# Nanobody variants against a Carnobacterium PH domain-containing protein

Our target was a PH domain-containing protein from Carnobacterium: MKEDVIVNYLDRHGLEAKTGSTILVERKTRNRKWYAALLGKNETEKIYLNFGKKEFVILPLVQDSMALIEGDYAQVPLLEVKSIYFKKQPNHYTLIIQYNDATADDDRIKKYKVPKEVADSPWHKQNLANLIERYGLKEPK

We started from this nanobody, numbered sequentially along its chain: QLQLVESGGGLVQAGGSMRLSCAASRNIKLLSMGWHRQAPGKQRELVAKINGEKIYYADSVKGRFTISRDNTKNTVYLQMNSLKVEDTAVYYCAARRFIDIDYYWGQGTQVTVSS

Predicted structure:
């Protein structure tokens, strides 16, 4: 998928669209046991994140086709975020987002697995590098 | 845990109006909230969503349905006007925190539009 498809989606929904700031990430889901046999012990799904100046947008995908879902997005104001940073791992990065206490109940810290490269999306590697430069890289504890 | 309770469903004649309500068990200011519906034998579909000041409507309901919220009552409303038989479905309130993509669902309320 070209990044322009994602940027055009954001534009059509009146969202802040920023070329060069989209990455593909994996998150753990709260899904039912019937996923477990297909995804191993930890159930995950792929999503896009796009980081603008004042907010970032979470874009869920149809997991089979990797298609965007019309009208289905989450819009996260950066005012509600305490910190964003990356940790380097042997085969990927971990993106860590910490939210202010007033905006999160139980899950004040969200972690995403970020692949270094995405075969069908060559823009991902450069965008990831841009975001690491912008938000920073921290050493593992 | 967030709980959602729908009310306001029932039977209505085609061309009529109905208002659905969804009361949340906690503050909704920082939630994306919406309405989905499922007709018999069909997949659940998004009808309307409100996230901050941004509102989305499915093409099938634009101009007829209006979503709104009252943050002081922790309640989201769906005003349904010019109802058609095709609008017959179970209507579900759905919410998610703006930091999450998983939905919390209400129990659903039946809306039946008779000709």

Every structure and outcome here was predicted by computation, and none was measured.

## 1. R26→H/K54→Y

We began with two basic residues. In the binder's CDR1, R26 formed a salt bridge with target D105, while in CDR2, K54 hydrogen-bonded to the backbone of target G14 and lay against L15. The variant ranked worse, leaving the starting design as the current lead. It could not be placed reliably on the target, and either change may have been responsible.

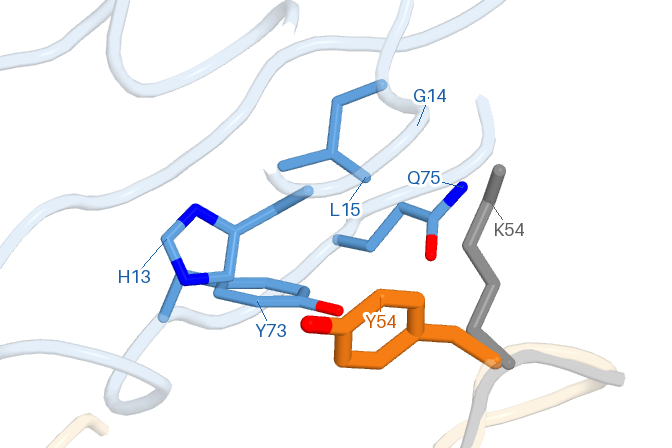
K54→Y near target G14 and L15, with the variant laid onto the earlier design's pose, the old side chain gray, the new one orange and target residues blue. In every panel, a dashed line is a polar contact in that particular model; the text follows the consensus of the predictions, so the two can differ.

## 2. F98→E

In CDR3, binder F98 rested against target V76, P77, E80 and T103. Glutamate here was predicted to boost binding greatly, and the variant became the current lead.

E98 itself only grazed target A74 and Q75, but the whole nanobody shifted. Its framework Q43 met target V62, and its R44 reached target L38 and D72. Binder R26 and R96 lost their salt bridges, and K49 lost a hydrogen bond to target Y73. The benefit probably came from this new seating more than from the glutamate's own contacts.

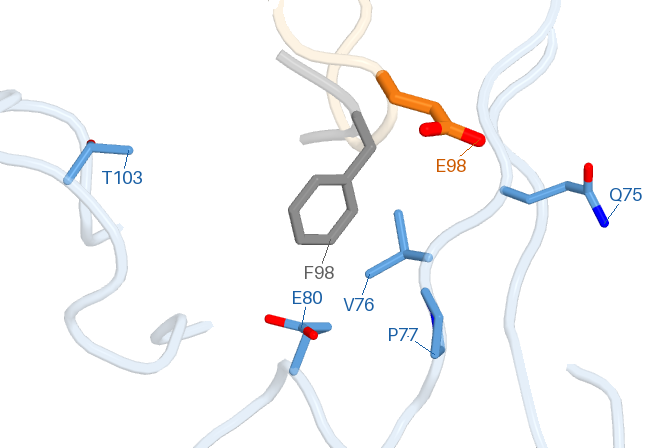
F98→E beside target V76, P77, E80 and T103.

## 3. R97→D/Y104→N

In the current lead, binder R97 only brushed target T103, and binder Y104 leaned on target R32. This pair of changes ranked far worse and gave no dependable placement. Aspartate may have been unwelcome near the target's acidic loop around D105, though losing the aromatic ring could also have mattered.

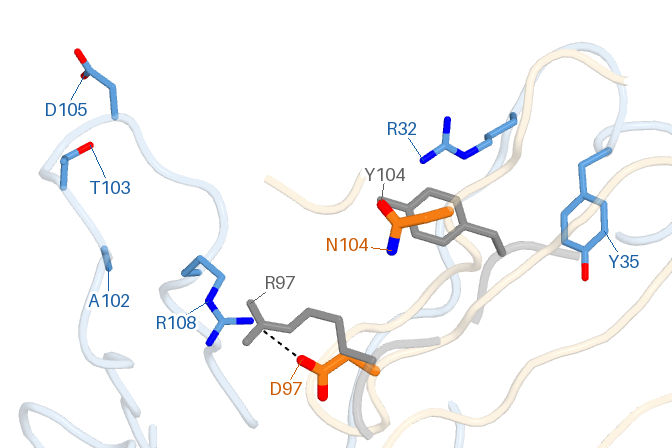
R97→D/Y104→N with target R32, T103 and D105.

## 4. Y56→S/R97→N

Binder Y56 hydrogen-bonded to the backbone of target E70 and covered G71, while binder R97 had its light contact with target T103. Replacing both was predicted to diminish binding sharply. The complex became uncertain, perhaps because serine was too short to stand in for tyrosine, but we could not separate the two changes.

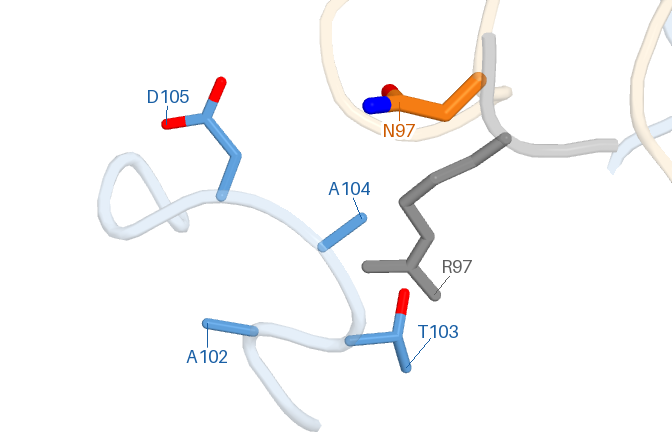
R97→N near target T103, A104 and D105.

## 5. D100→M/Y103→H

Here binder D100 had a salt bridge with target K110, and binder Y103 sat against target D72 and hydrogen-bonded to it. The variant ranked worse than the current lead.

Methionine lay along target Y99 and K110, and histidine skimmed Y35, E45 and P60. Binder K49 regained its bond to target Y73, and binder R96 replaced R44 as the salt-bridge partner of target D72. Apparently these contacts did not repay the polar ones lost.

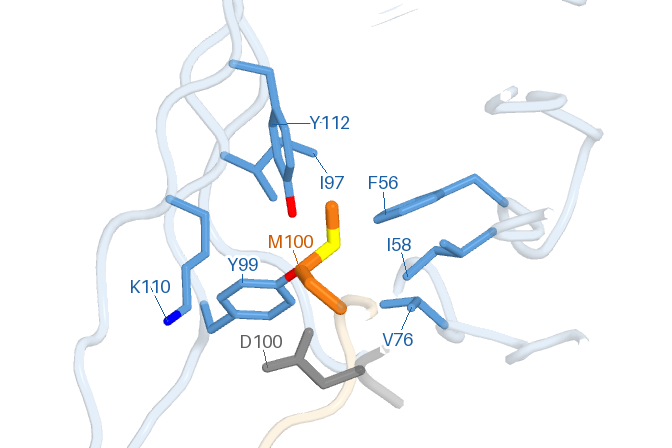
D100→M among target V76, Y99 and K110.

## 6. R97→N/E98→Q

Next, two charged binder residues became neutral amides. Both had only marginal contacts, R97 with target T103 and E98 with target A74 and Q75. The result ranked worse. Asparagine just reached target A104 and D105, glutamine brushed Q75, and binder R96 regained its salt bridge with target D72. These contacts did not explain the decline.

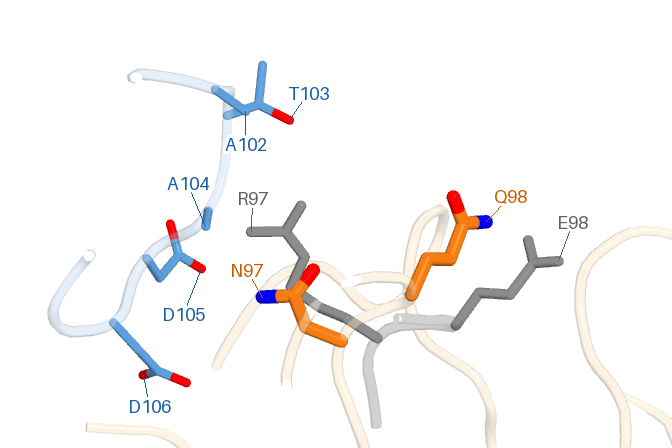
R97→N/E98→Q by the target stretch from A102 to D106.

## 7. I99→W/Y104→M

Binder I99 nestled against target V76 and Y99, and binder Y104 against target R32. Together, the changes were predicted to boost binding, and both were carried forward.

Tryptophan kept the isoleucine's partners, extended to target P77 and E80, and made a backbone hydrogen bond with target Y99. Methionine scarcely reached target N31, while binder R97 now paired with target D106 and lay against R108. The broad indole ring plausibly helped, although it was not tested alone.

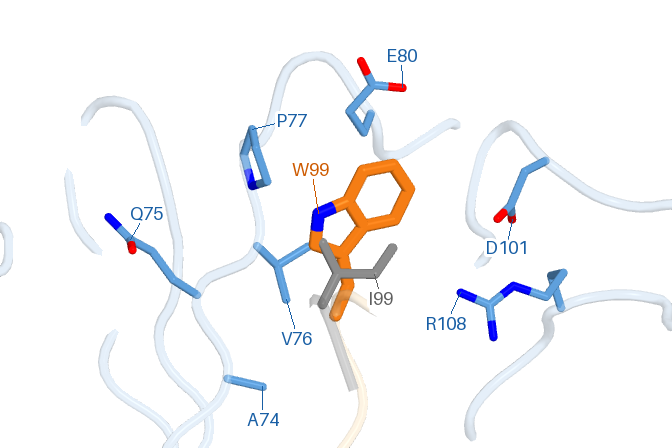
I99→W with target V76, P77 and E80.

## 8. K49→Q

Back in CDR2, binder K49 donated a hydrogen bond to the backbone of target G71. Glutamine ranked worse. It kept only a faint contact with G71, although binder R97 gained a salt bridge with target D101 and binder M104 met target R30. Lysine's longer reach and charged tip probably suited that backbone carbonyl better.

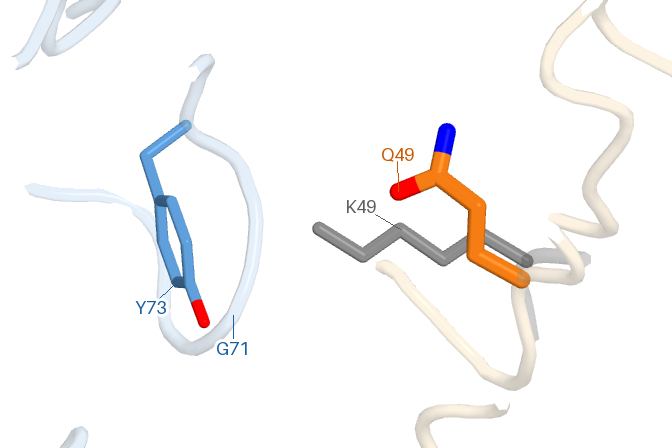
K49→Q beside target G71 and Y73.

## 9. I101→L/D102→E

Binder I101 sat among target R27, I47, I58 and P60, and its neighbor D102 formed salt bridges with target R27 and R30. Both changes preserved chemical character. They were predicted to diminish binding severely, and no reliable complex emerged. That suggested a need for exact shape or length at one or both positions.

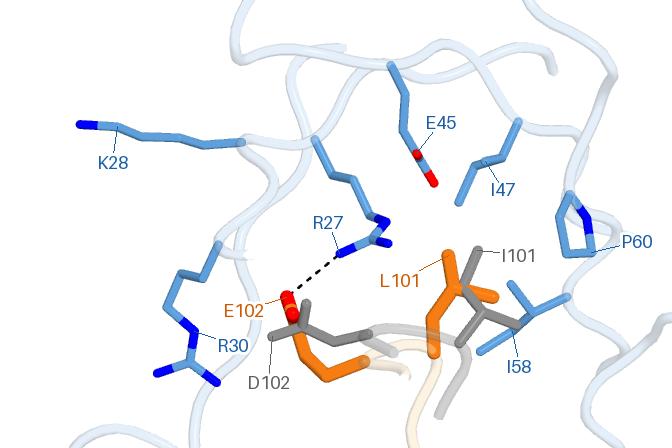
I101→L/D102→E among target R27, R30, I47, I58 and P60.

## 10. Y56→L/I101→D

This variant altered binder Y56, which contacted target E70 and G71, and binder I101, which touched target R27, I47, I58 and P60. It ranked far worse, with no trustworthy placement. Putting a charge on that largely hydrophobic patch was probably costly, and leucine also lacked the tyrosine's hydroxyl.

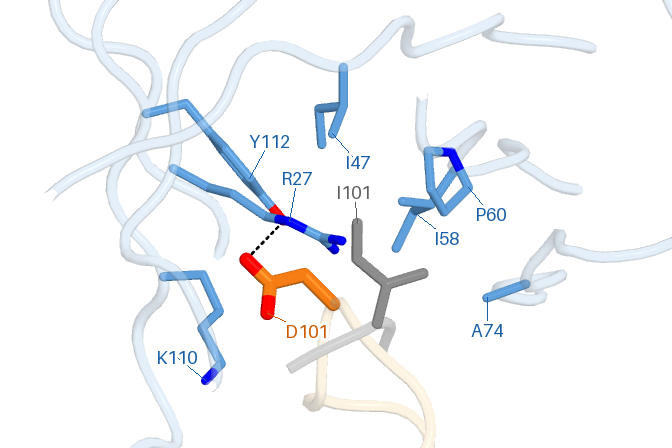
I101→D with target R27, I47, I58 and P60.

## 11. R97→L/W99→I

By now binder R97 engaged target D106 and R108, and binder W99 spanned target V76, P77, E80 and Y99. Against the current lead, the variant ranked far worse, and its position on the target was unresolved. Isoleucine had been tolerated in earlier designs, so the arginine's lost salt bridge may have compounded the loss of the ring.

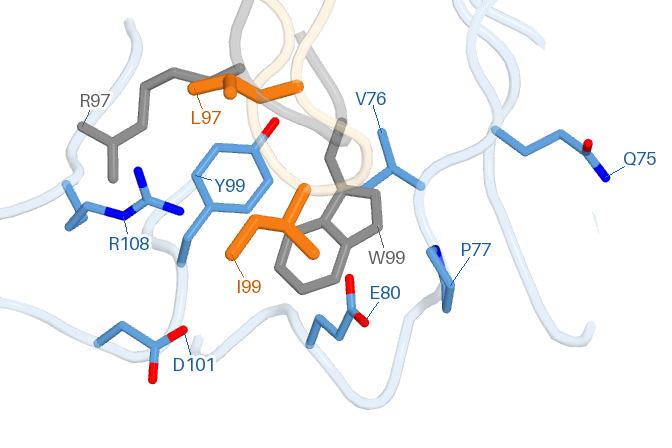
R97→L/W99→I near target V76, P77, Y99 and R108.

## 12. M104→S

Binder M104 made only glancing contact with target N31. With serine, the ranking was essentially unchanged, and the current lead stayed. Serine found no lasting partner, while binder R97 gained a salt bridge with target D101. Methionine had seemingly contributed little.

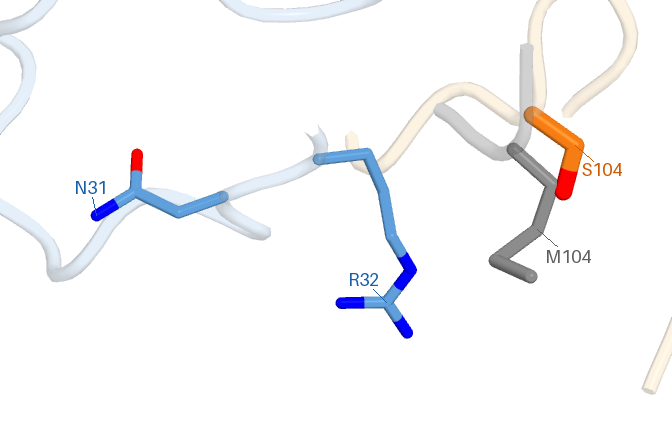
M104→S near target N31 and R32.

## 13. D100→A/Y103→F

We returned to binder D100, paired with target K110, and binder Y103, hydrogen-bonded to target D72. Removing the carboxylate and the hydroxyl was predicted to diminish binding greatly. No convincing complex remained. As in variant 5, at least one of these polar groups appeared to matter.

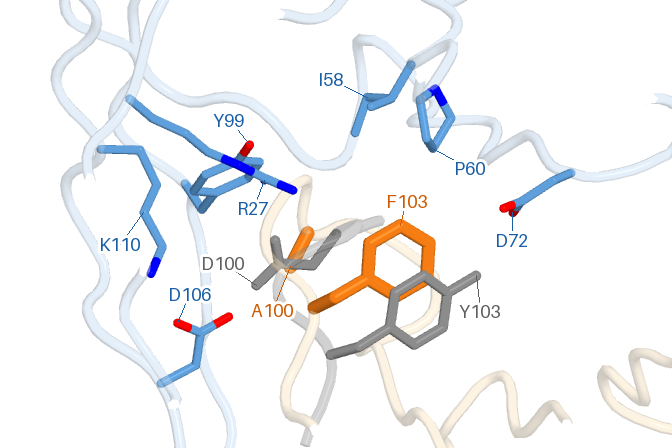
D100→A/Y103→F with target D72, Y99 and K110.

## 14. D102→W

Binder D102 lay against target R27 and R30, forming salt bridges with both. Tryptophan in its place ranked far worse and left the binding mode uncertain. This single change suggested that the arginines favored a small acid, whether for its charge, its size or both.

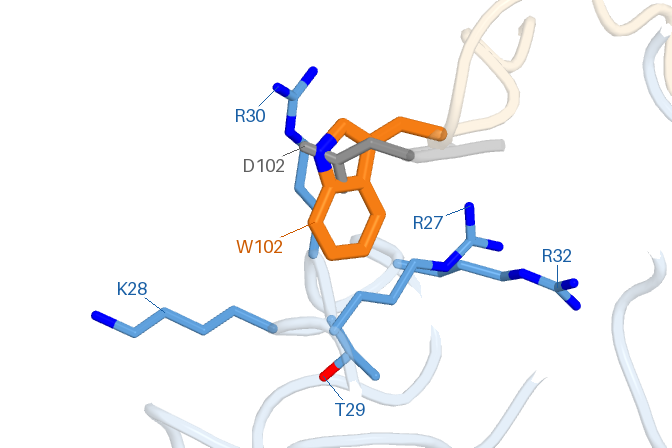
D102→W beside target R27 and R30.

## 15. I101→F

What about an aromatic ring where binder I101 met target R27, I47, I58 and P60? It was predicted to diminish binding substantially.

Phenylalanine kept target I58 and P60 and made a backbone hydrogen bond with R27, but left I47 for D72, Y73 and A74. Binder W99 traded target P77 and E80 for R108, which binder R97 no longer lay against, and binder D100 gained a salt bridge with target R30. The larger ring seemed to fit poorly and disturb its neighbors.

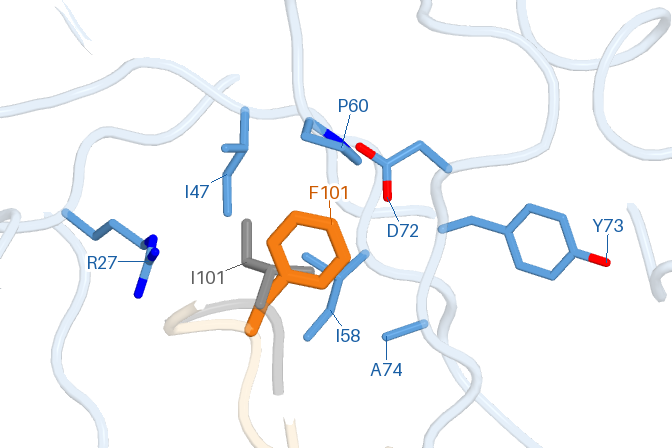
I101→F among target I47, I58, P60 and Y73.

## 16. R96→S/M104→Y

Binder R96 hydrogen-bonded to the backbone of target Y73 and rested on A74, while binder M104 hardly reached target N31. This variant ranked better and became the current lead.

Serine had no persistent contact, but the restored tyrosine lay against target R30 and hydrogen-bonded to it. Binder I101 and D102 gained backbone hydrogen bonds with target R27 and R30, respectively, and binder R97 added a salt bridge with target D101. The loop may have settled more snugly, through either change or both.

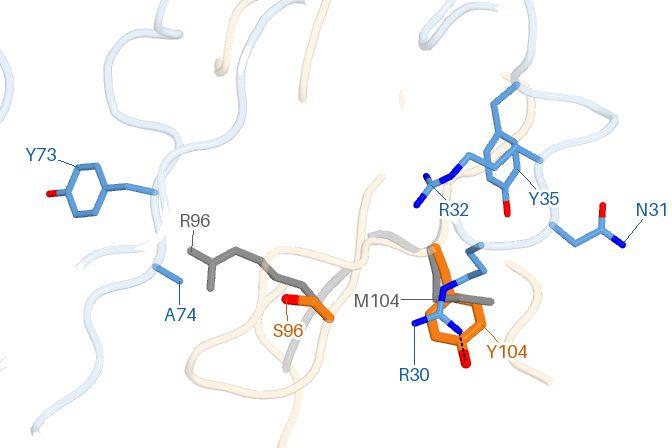
R96→S/M104→Y with target R30, N31, Y73 and A74.

## 17. K49→L/R97→W

Binder K49 bonded to the backbone of target G71 and Y73, and binder R97 bridged target D101 and D106 while lying close to the like-charged R108. The hydrophobic replacements ranked far worse.

Leucine only grazed target G71, and tryptophan moved onto T103 and D105. The nanobody shifted, and its Q43 and R44 lost hold of target V62, L38 and D72. One or both basic residues had probably helped to set its orientation.

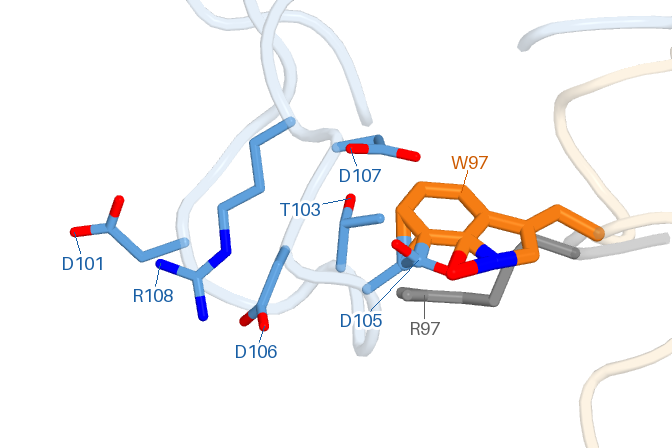
R97→W near target D101, T103, D105 and D106.

## What the predictions favored

The best design was variant 16, which ranked far better than the start and gave a confidently predicted interface. Its net changes were R96→S/F98→E/I99→W: QLQLVESGGGLVQAGGSMRLSCAASRNIKLLSMGWHRQAPGKQRELVAKINGEKIYYADSVKGRFTISRDNTKNTVYLQMNSLKVEDTAVYYCAASREWDIDYYWGQGTQVTVSS

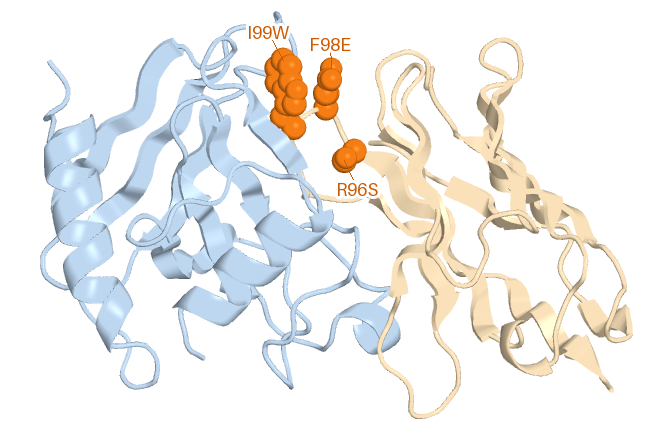
The final complex, with the target pale blue, the binder pale orange and side chains that differ from the start as orange spheres.

So what did this target want? The predictions favored a CDR3 with isoleucine at 101 for the patch around target I47, I58 and P60, and aspartate at 102 for target R27 and R30. They also preferred glutamate over phenylalanine at binder position 98, and lysine at CDR2 position 49, facing the target's backbone.

With less certainty, because the changes came in pairs, they favored binder W99 across target V76 and P77, binder R97 toward the acidic loop, binder D100 opposite target K110, and a small serine at 96. Tyrosines at binder positions 56, 103 and 104 met target G71, D72 and R30, respectively. Framework residues, including Q43, R44 and W105, widened the interface but were never varied.

The predictions argued against aromatic bulk at binder positions 101 and 102, against even conservative changes to both together, and against stripping the charged and hydrogen-bonding groups that paired with the target around that hydrophobic center.